# A nanobody against muconolactone Delta-isomerase

Our target is muconolactone Delta-isomerase from Actinomycetes, possibly a single domain of it: MTSHFIVQIELAAPDDLSAETLVSLRAQETVRARELAEAGALIRLWRIPTRWANIGLWAADDEAALRSTLDSLPLRSLMTITISPVVRHPSDPDGDCNQRTDQR

Our starting binder is a nanobody of 124 residues: QVQLVESGGSLVQPGGSLRLSCAASGRTKIVLAMGWFRQAPGKEREFVAAIRLSDGKTNYADSAKGRFTLSRDNTKNTVYLQMNSLKPDDTAVYYCAAALPIVGLTEERRYRYWGQGTQVTVSS

This is the structural model for those sequences.
């Protein structure tokens, strides 16, 4: 059983975090995100322009499972996270073809 | 980066019990769930049981419910599959597997790391 969530992440580095550490953590984050995408947990990811933030479409068995996955991210301690559970809307243009969705 | 080593597979009589162990080493902090799969000769590998490492929530295949119990010892990075009331149909190679996210834990494609397998044979 798999559920879907929109996750908004805002990041901020504390003043005492070295640039060297931040570069290393960002590199590790890229690797972890690819692993999660290959495993089917991270489906889409969009950067929010103008600030250090993103919105993603995630899959997990439940919200606690999602939080465990997010807690595994190298940058987790820098994140403020908002989670919104979602389901497919009948009018989704890429959605289920059981009914026609020409009225998009 | 994660290694899994199973142990405990053996020959037992019908009605007997076995305890399988799977020890994880390496980058174990990235592993969020562990599971057991099995493959009998000539059959597809099938899900047996999984456990979420943070909260201990378990999921069992119908064939395992009531007979098998999956537990964890996070201090040893080890999970245990206690198998009771074994039947000849339980004969298989049992594989331990580790999942990085907790999504679709009954599906083998969700598991990144796999053990070598341990043989369980239930025969008179």
């Amino acid at each position: 059983m798999t559920s879907h969530f929109i996750v908004q992440i805002e990041l901020a580095a504390p003043d005492d975090l070295s640039a060297e550490t931040l570069v290393s953590l960002r590199a590790q984050e890229t690797v972890r995100a690819r692993e999660l995408a290959e495993a089917g947990a991270l489906i889409r990811l969009w950067r929010i322009p103008t600030r250090w933030a993103n919105i993603g479409l995630w899959a997990a068995d439940d919200e606690a499972a999602l939080r465990s996955t997010l807690d595994s991210l190298p940058l987790r301690s820098l994140m403020t996270i908002t989670i919104s559970p979602v389901v497919r809307h009948p009018s989704d243009p890429d959605g289920d073809c059981n009914q026609r969705t020409d009225q998009r | 980066q994660v290694q899994l080593v199973e142990s405990g597979g053996s020959l037992v009589q019908p009605g007997g019990s076995l305890r399988l162990s799977c020890a994880a080493s390496g980058r174990t902090k990235i592993v969020l769930a562990m599971g057991w799969f099995r493959q009998a000769p000539g059959k597809e590998r099938e899900f047996v049981a999984a456990i979420r490492l943070s909260d201990g929530k378990t999921n069992y295949a119908d064939s395992a419910k009531g007979r098998f119990t999956l537990s964890r010892d996070n201090t040893k990075n080890t999970v245990y599959l206690q198998m009771n009331s074994l039947k000849p149909d339980d004969t298989a190679v049992y594989y331990c597997a580790a999942a990085l996210p907790i999504v679709g834990l009954t599906e083998e494609r969700r598991y990144r790391y796999w053990g070598q397998g341990t043989q369980v044979t239930v025969s008179s």

The site on the target takes in two helical stretches, Arg32 to Ala39 and Ala64 to Ser72, along with strand residues Ala59 and Ala60 and loop residues such as Gly40, Ala41, Asp61 and Asp62. It is rich in alanine and acidic side chains. We number each chain sequentially, with no antibody numbering scheme.

Every structure and binding effect here is a computed prediction, not a measurement. Each step modifies the parent sequence, meaning the best design so far, and is compared with it.

## CDR1 and CDR3 along the target's helices

We begin with I30D. Should it be adopted, the target is predicted to be held more weakly. The binder's Ile30, in CDR1, makes a backbone hydrogen bond to the target's Arg32, whereas the aspartate variant has no reliable pose. An acid beside an arginine sounds attractive, but it may be unwelcome on so acidic a surface. We keep the parent sequence.

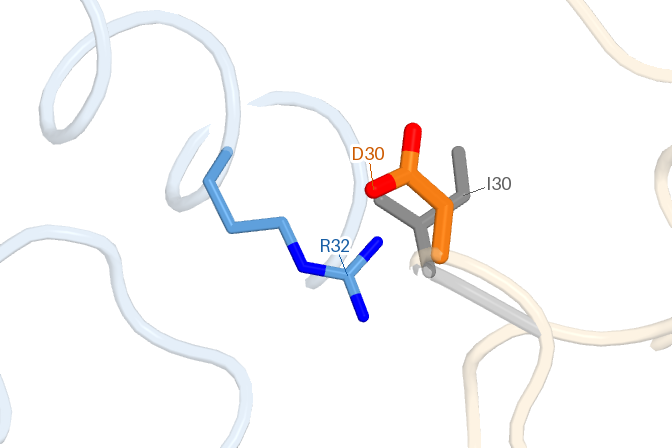
I30D laid onto the earlier pose near the target's Arg32, with the old side chain gray, the new one orange and target residues blue. Each close-up shows one of several predicted models, with close polar atoms joined by dashes; the text counts only contacts that most of the models share.

Should the binder carry L100E/R112N, its predicted affinity falls sharply. In CDR3, Leu100 packs against the target's Glu35 and makes a backbone hydrogen bond to its Arg32, while the binder's Arg112 grazes target Glu35 and Glu38. The variant cannot be placed with confidence. Adding an acid and removing a base beside two glutamates is a plausible cause, though we cannot divide the blame. The pair is dropped.

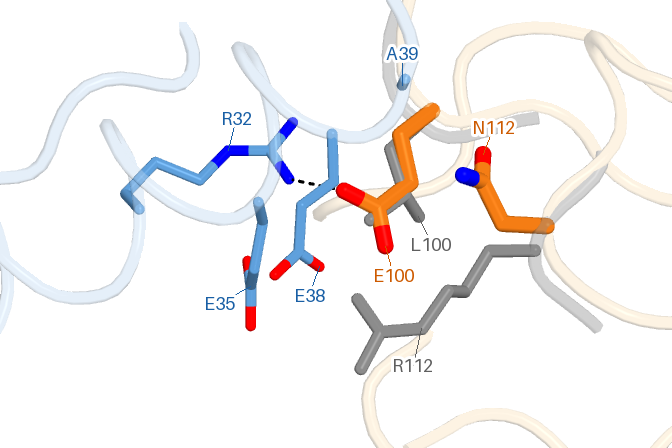
L100E/R112N with the target's Arg32, Glu35, Glu38 and Ala39.

The K29S variant is predicted to bind about as well as the parent sequence. Neither lysine nor serine at this CDR1 position makes lasting contact with the target, which probably explains the indifference. Lysine stays.

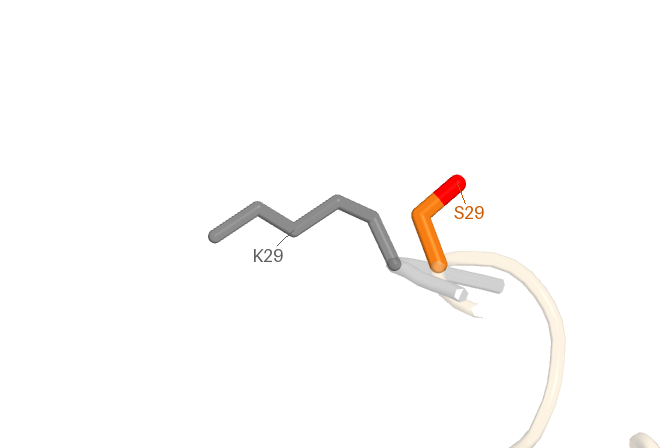
K29S, with no target residue close enough to be drawn.

Once L100V/P101I is in the sequence, affinity is expected to be lower. The binder's Pro101 rests on the target's Leu36, Ala39 and Ala41, next to the contacts of binder Leu100. With both replaced, the pose becomes uncertain. The new residues are hydrophobic but branch close to the backbone, so the difficulty may be shape. We leave both behind.

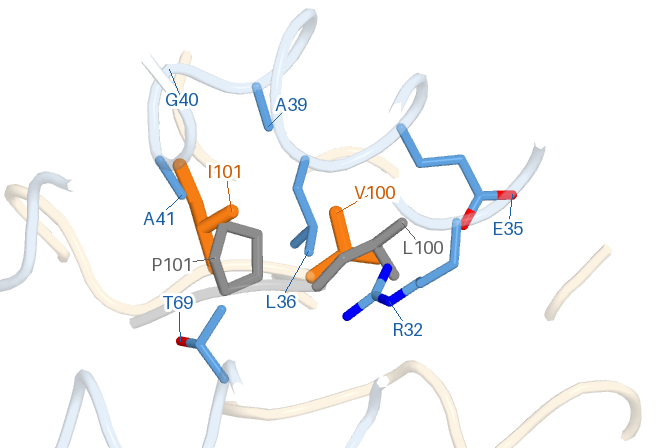
L100V/P101I with target residues including Arg32, Glu35, Leu36, Ala39 and Ala41.

Should I30S be adopted, the model predicts a tighter hold on the target. The binder's Ser30 makes the same backbone hydrogen bond to target Arg32 that isoleucine does, so the contacts do not explain the gain. Recalling aspartate, we might infer that a small, uncharged side chain suits this spot. I30S enters the parent sequence.

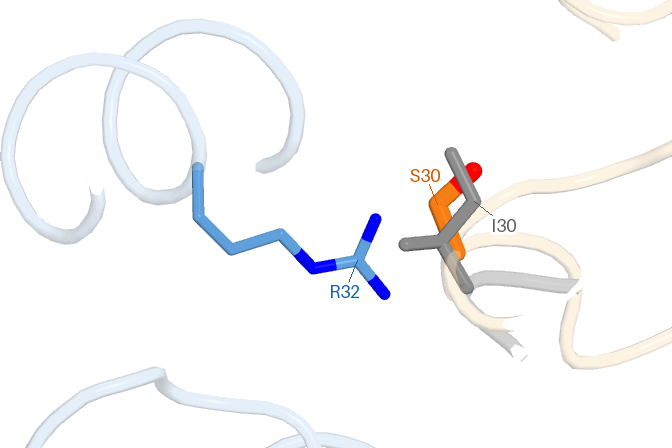
I30S beside the target's Arg32.

## CDR3 across the site, and its neighbors in CDR1 and CDR2

Should the binder carry L105I, its computed affinity holds steady. Leu105 in CDR3 only brushes the target's Asp61. Isoleucine gains a backbone hydrogen bond to that residue, but the binder's Val103 loses its packing on target Ala60. The two effects may cancel, and we stay with leucine.

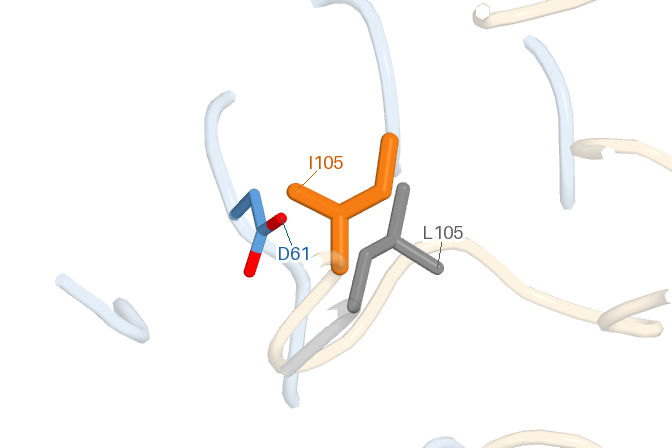
L105I beside the target's Asp61.

The V103E variant is predicted to bind far worse. The binder's Val103 sits against the target's Ala41, Ala59 and Ala60, a small nonpolar patch, and with glutamate no dependable pose emerges. A carboxylate here would presumably have to shed water while lying near the target's Asp61 and Asp62. Valine is retained.

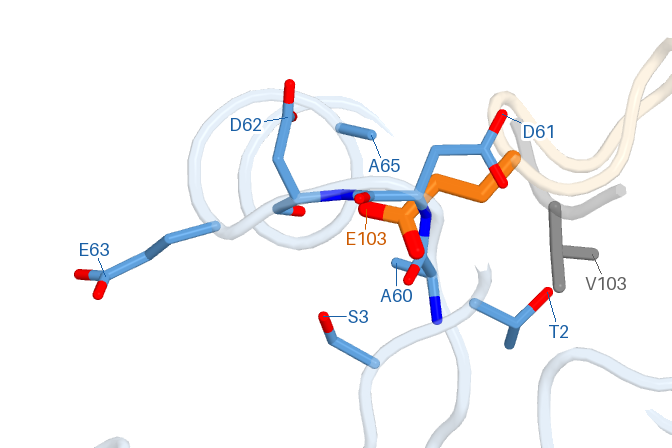
V103E laid onto the earlier pose, with target residues including Ala60, Asp61, Asp62 and Glu63.

Once L32P/L100F is in the sequence, predicted affinity is much lower. The binder's Leu32, in CDR1, packs on target Ser68 and Thr69, and its Leu100 lies against target Glu35. The variant has no well-defined placement. Proline could distort CDR1, or phenylalanine could crowd the target's helix; this step cannot tell us which. Both leucines stay.

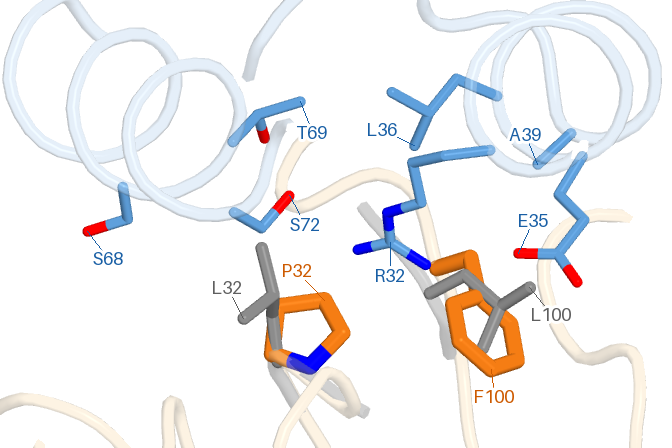
L32P/L100F laid onto the earlier pose, with target residues including Arg32, Glu35, Ser68 and Thr69.

Should R110P be adopted, the target is expected to be held more tightly. Arg110 in CDR3 hydrogen-bonds to the backbone of the target's Ala39, which proline hardly reaches. But now the binder's Arg109 bonds to the backbone of target Glu38 and packs on Ala39 and Gly40. Proline may be setting the loop so that its neighbor can engage. The predicted gain comes despite two losses: the salt bridge from binder Lys57 to target Asp62, and the backbone bond from binder Leu100 to target Arg32. We carry R110P forward.

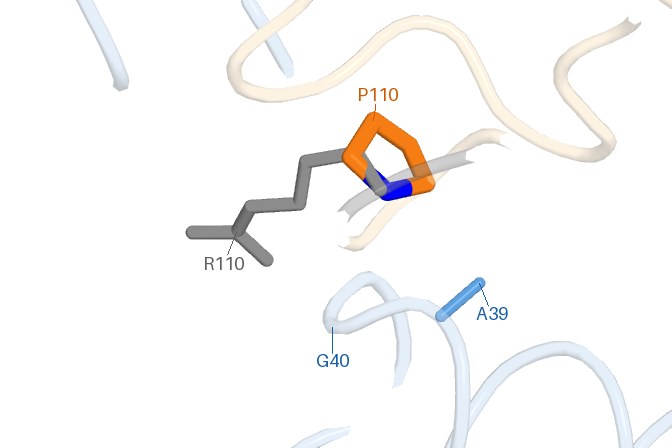
R110P with the target's Ala39 and Gly40.

Should the binder carry S54N/E107R, its modelled affinity drops steeply. Ser54 in CDR2 hydrogen-bonds to the target's Ser68, while Glu107 in CDR3 has no persistent contact. The variant's pose is unresolved. Asparagine may be too long for that bond, or the charge reversal may unsettle CDR3. Neither is kept.

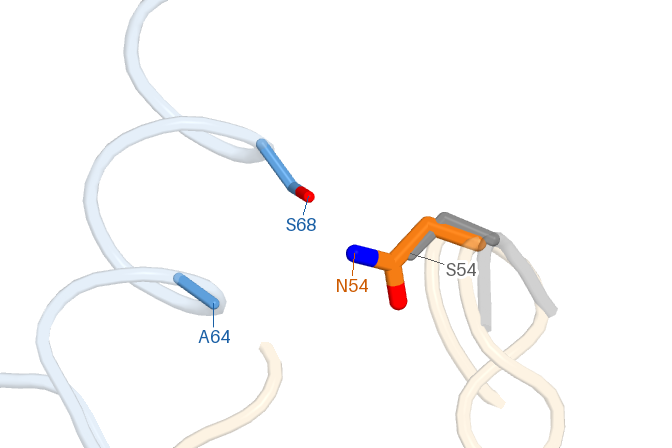
S54N laid onto the earlier pose, with the target's Ala64 and Ser68.

The L105T variant is predicted to bind much worse. It yields no trustworthy pose, a surprise given how lightly the binder's Leu105 touches target Asp61. Since isoleucine is tolerated, branching alone is an unlikely culprit. Perhaps the loop needs a sizeable hydrophobic residue to support its own shape. Leucine remains.

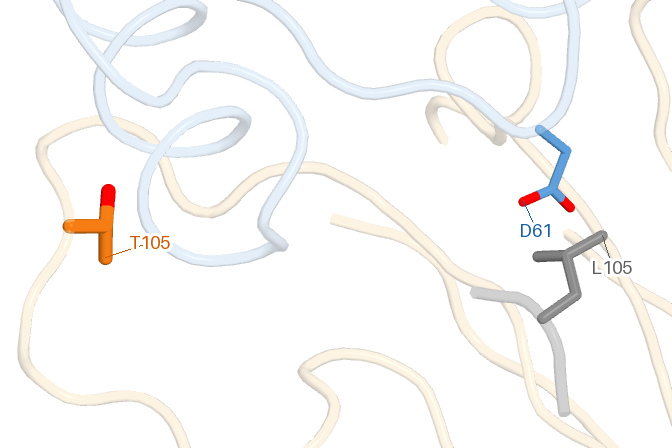
L105T laid onto the earlier pose, beside the target's Asp61.

Once P101A/I102P is in the sequence, predicted affinity is far higher. The binder's Ala101 only skims the target's Leu36, Ala39, Ala41 and Thr69, the first three of which proline packs against in the parent sequence. The binder's Pro102 preserves isoleucine's backbone-to-backbone hydrogen bond with target Asp61 and its packing on Ala65, though not its packing on Asp61.

Further away, salt bridges form from binder Arg27 to target Glu35 and from binder Lys57 to target Asp62, and binder Leu32 shifts from target Ser68 to Ser72. Moving the proline along by one position may let the whole nanobody seat better, but neither substitution can claim the credit alone. Both join the parent sequence.

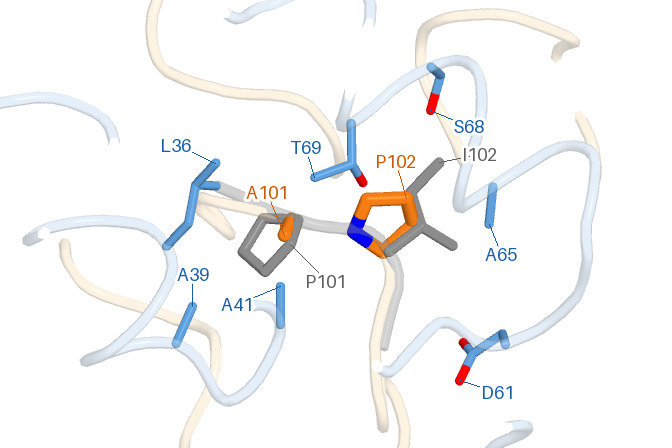
P101A/I102P with target residues including Leu36, Ala39, Ala41, Asp61 and Ala65.

Should A101I be adopted, the predicted hold on the target is far weaker. The binder's alanine makes only light contact around target Leu36, Ala39 and Ala41, yet with isoleucine we get no credible pose. The space apparently admits alanine or a compact proline ring, but not a bulky branch, which also fits L100V/P101I. Alanine stays.

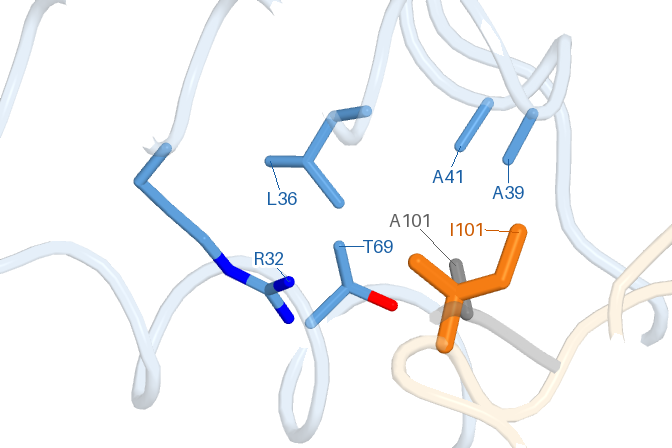
A101I with the target's Arg32, Leu36, Ala39, Ala41 and Thr69.

## CDR2 and CDR3 at the target's acidic residues

Should the binder carry R52G/D55A, its affinity is expected to fall a long way. In CDR2, Arg52 forms a salt bridge with the target's Asp62 and packs on its Ala65, while binder Asp55 just grazes target Ala64. Neither replacement keeps a stable contact. Losing the arginine seems the likelier cause, although it is not tested alone. We discard the pair.

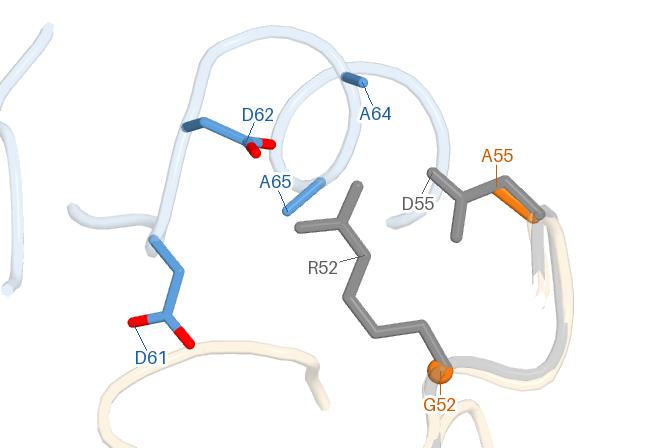
R52G/D55A with the target's Asp61, Asp62, Ala64 and Ala65.

The R52K/G104D variant is predicted to bind far worse. The binder's Lys52 forms salt bridges with both Asp61 and Asp62 of the target and packs on Asp61, but gives up arginine's packing on Ala65. In CDR3, Asp104 keeps glycine's backbone hydrogen bond to target Asp61, putting one acid near another. Meanwhile binder Lys57 loses target Asp62, and binder Val103 loses target Gly40. Either substitution could be responsible, and a new salt bridge is evidently no guarantee. The parent sequence stands.

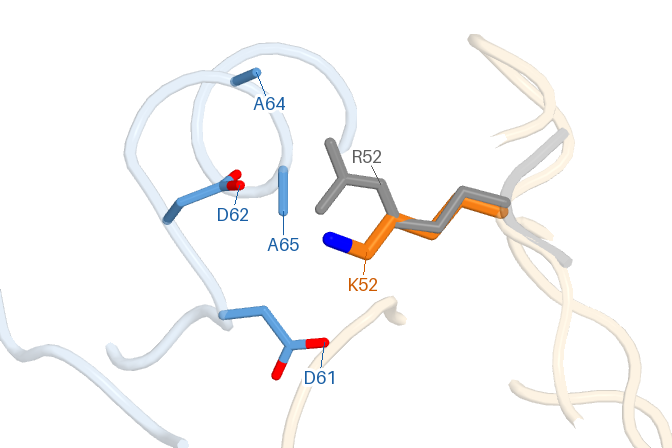
R52K with the target's Asp61, Asp62, Ala64 and Ala65.

Once P110L is in the sequence, computed affinity is lower. Leucine brushes the target's Glu38, Ala39 and Gly40, where proline brushes only Ala39. However, binder Arg109 loses its hydrogen bonds to the backbone of target Ala37 and Glu38, and binder Val103 comes off target Gly40. This supports our inference that proline works by shaping the loop, as neither arginine nor leucine does. We keep it.

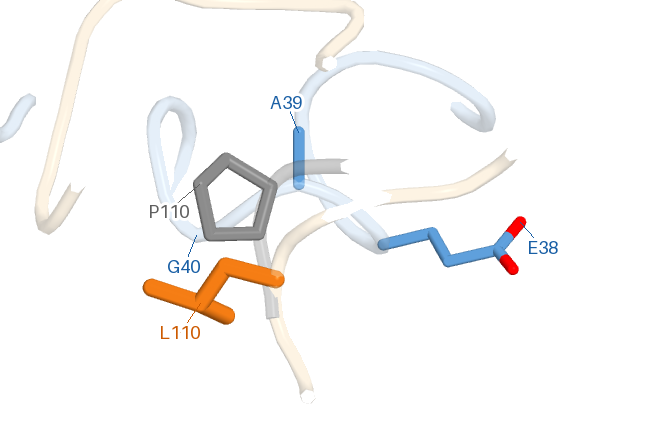
P110L with the target's Glu38, Ala39 and Gly40.

Should P102L/R112Q be adopted, the target is predicted to be held much more weakly. The binder's Leu102 retains proline's backbone bond to target Asp61 and its packing on Ala65. Binder Arg112, however, now has a salt bridge to target Glu38, and neutral glutamine keeps only a glancing contact. The binder also loses Ser30's bond to target Arg32, Leu32's packing on target Ser72 and Val103's on target Gly40. A looser loop, a missing charge or both could explain this, and neither substitution is kept.

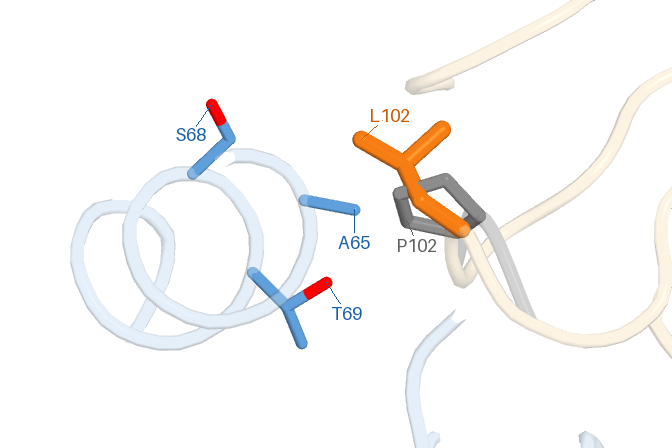
P102L with the target's Ala65, Ser68 and Thr69.

Should the binder carry A101S/R112S, its predicted affinity falls sharply, and its pose is left in doubt. Serine at 101 would bring a hydroxyl to the nonpolar patch around target Leu36, while serine at 112 cannot form the salt bridge with target Glu38. Either could be costly, so we keep the parent sequence.

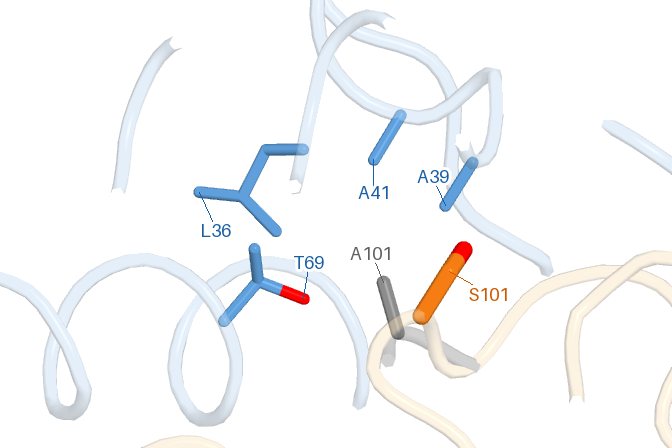
A101S with the target's Leu36, Ala39, Ala41 and Thr69.

## The whole interface

The best design carries I30S/P101A/I102P/R110P. It has a confidently modelled interface and is predicted to bind far better than our starting nanobody.

Here is its sequence: QVQLVESGGSLVQPGGSLRLSCAASGRTKSVLAMGWFRQAPGKEREFVAAIRLSDGKTNYADSAKGRFTLSRDNTKNTVYLQMNSLKPDDTAVYYCAAALAPVGLTEERPYRYWGQGTQVTVSS

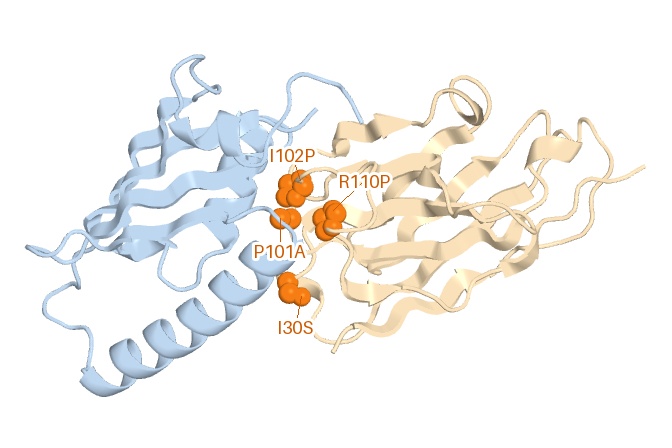
The whole final complex, with the target pale blue, the binder pale orange and the side chains that differ from the start as orange spheres.

So what does this target want? The predictions favor a compact, uncharged stretch of CDR3 at the center. The binder's Leu100 lies against target Glu35, Ala101 takes little room, and Val103 covers the target's Gly40, Ala41, Ala59 and Ala60. The binder's Pro102 and Gly104 hold target Asp61 through their backbones. Close by, the models prefer leucine or isoleucine at binder position 105 and proline at 110, which seems to bring Arg109 onto the backbone of target Ala37 and Glu38.

Around that center, the favored design meets the target's acids with positive charge: binder Arg27 with Glu35, Arg52 and Lys57 with Asp62, and Arg112 with Glu38. In CDR1, a small neutral Ser30 bonds to target Arg32, and Leu32 rests on target Ser72.

The predictions argue against acids at binder positions 30 and 103, bulk at 101, threonine at 105 and leucine at 110. They also discourage replacing the binder's Arg52, Leu100 or Arg112, though that evidence comes only from paired substitutions.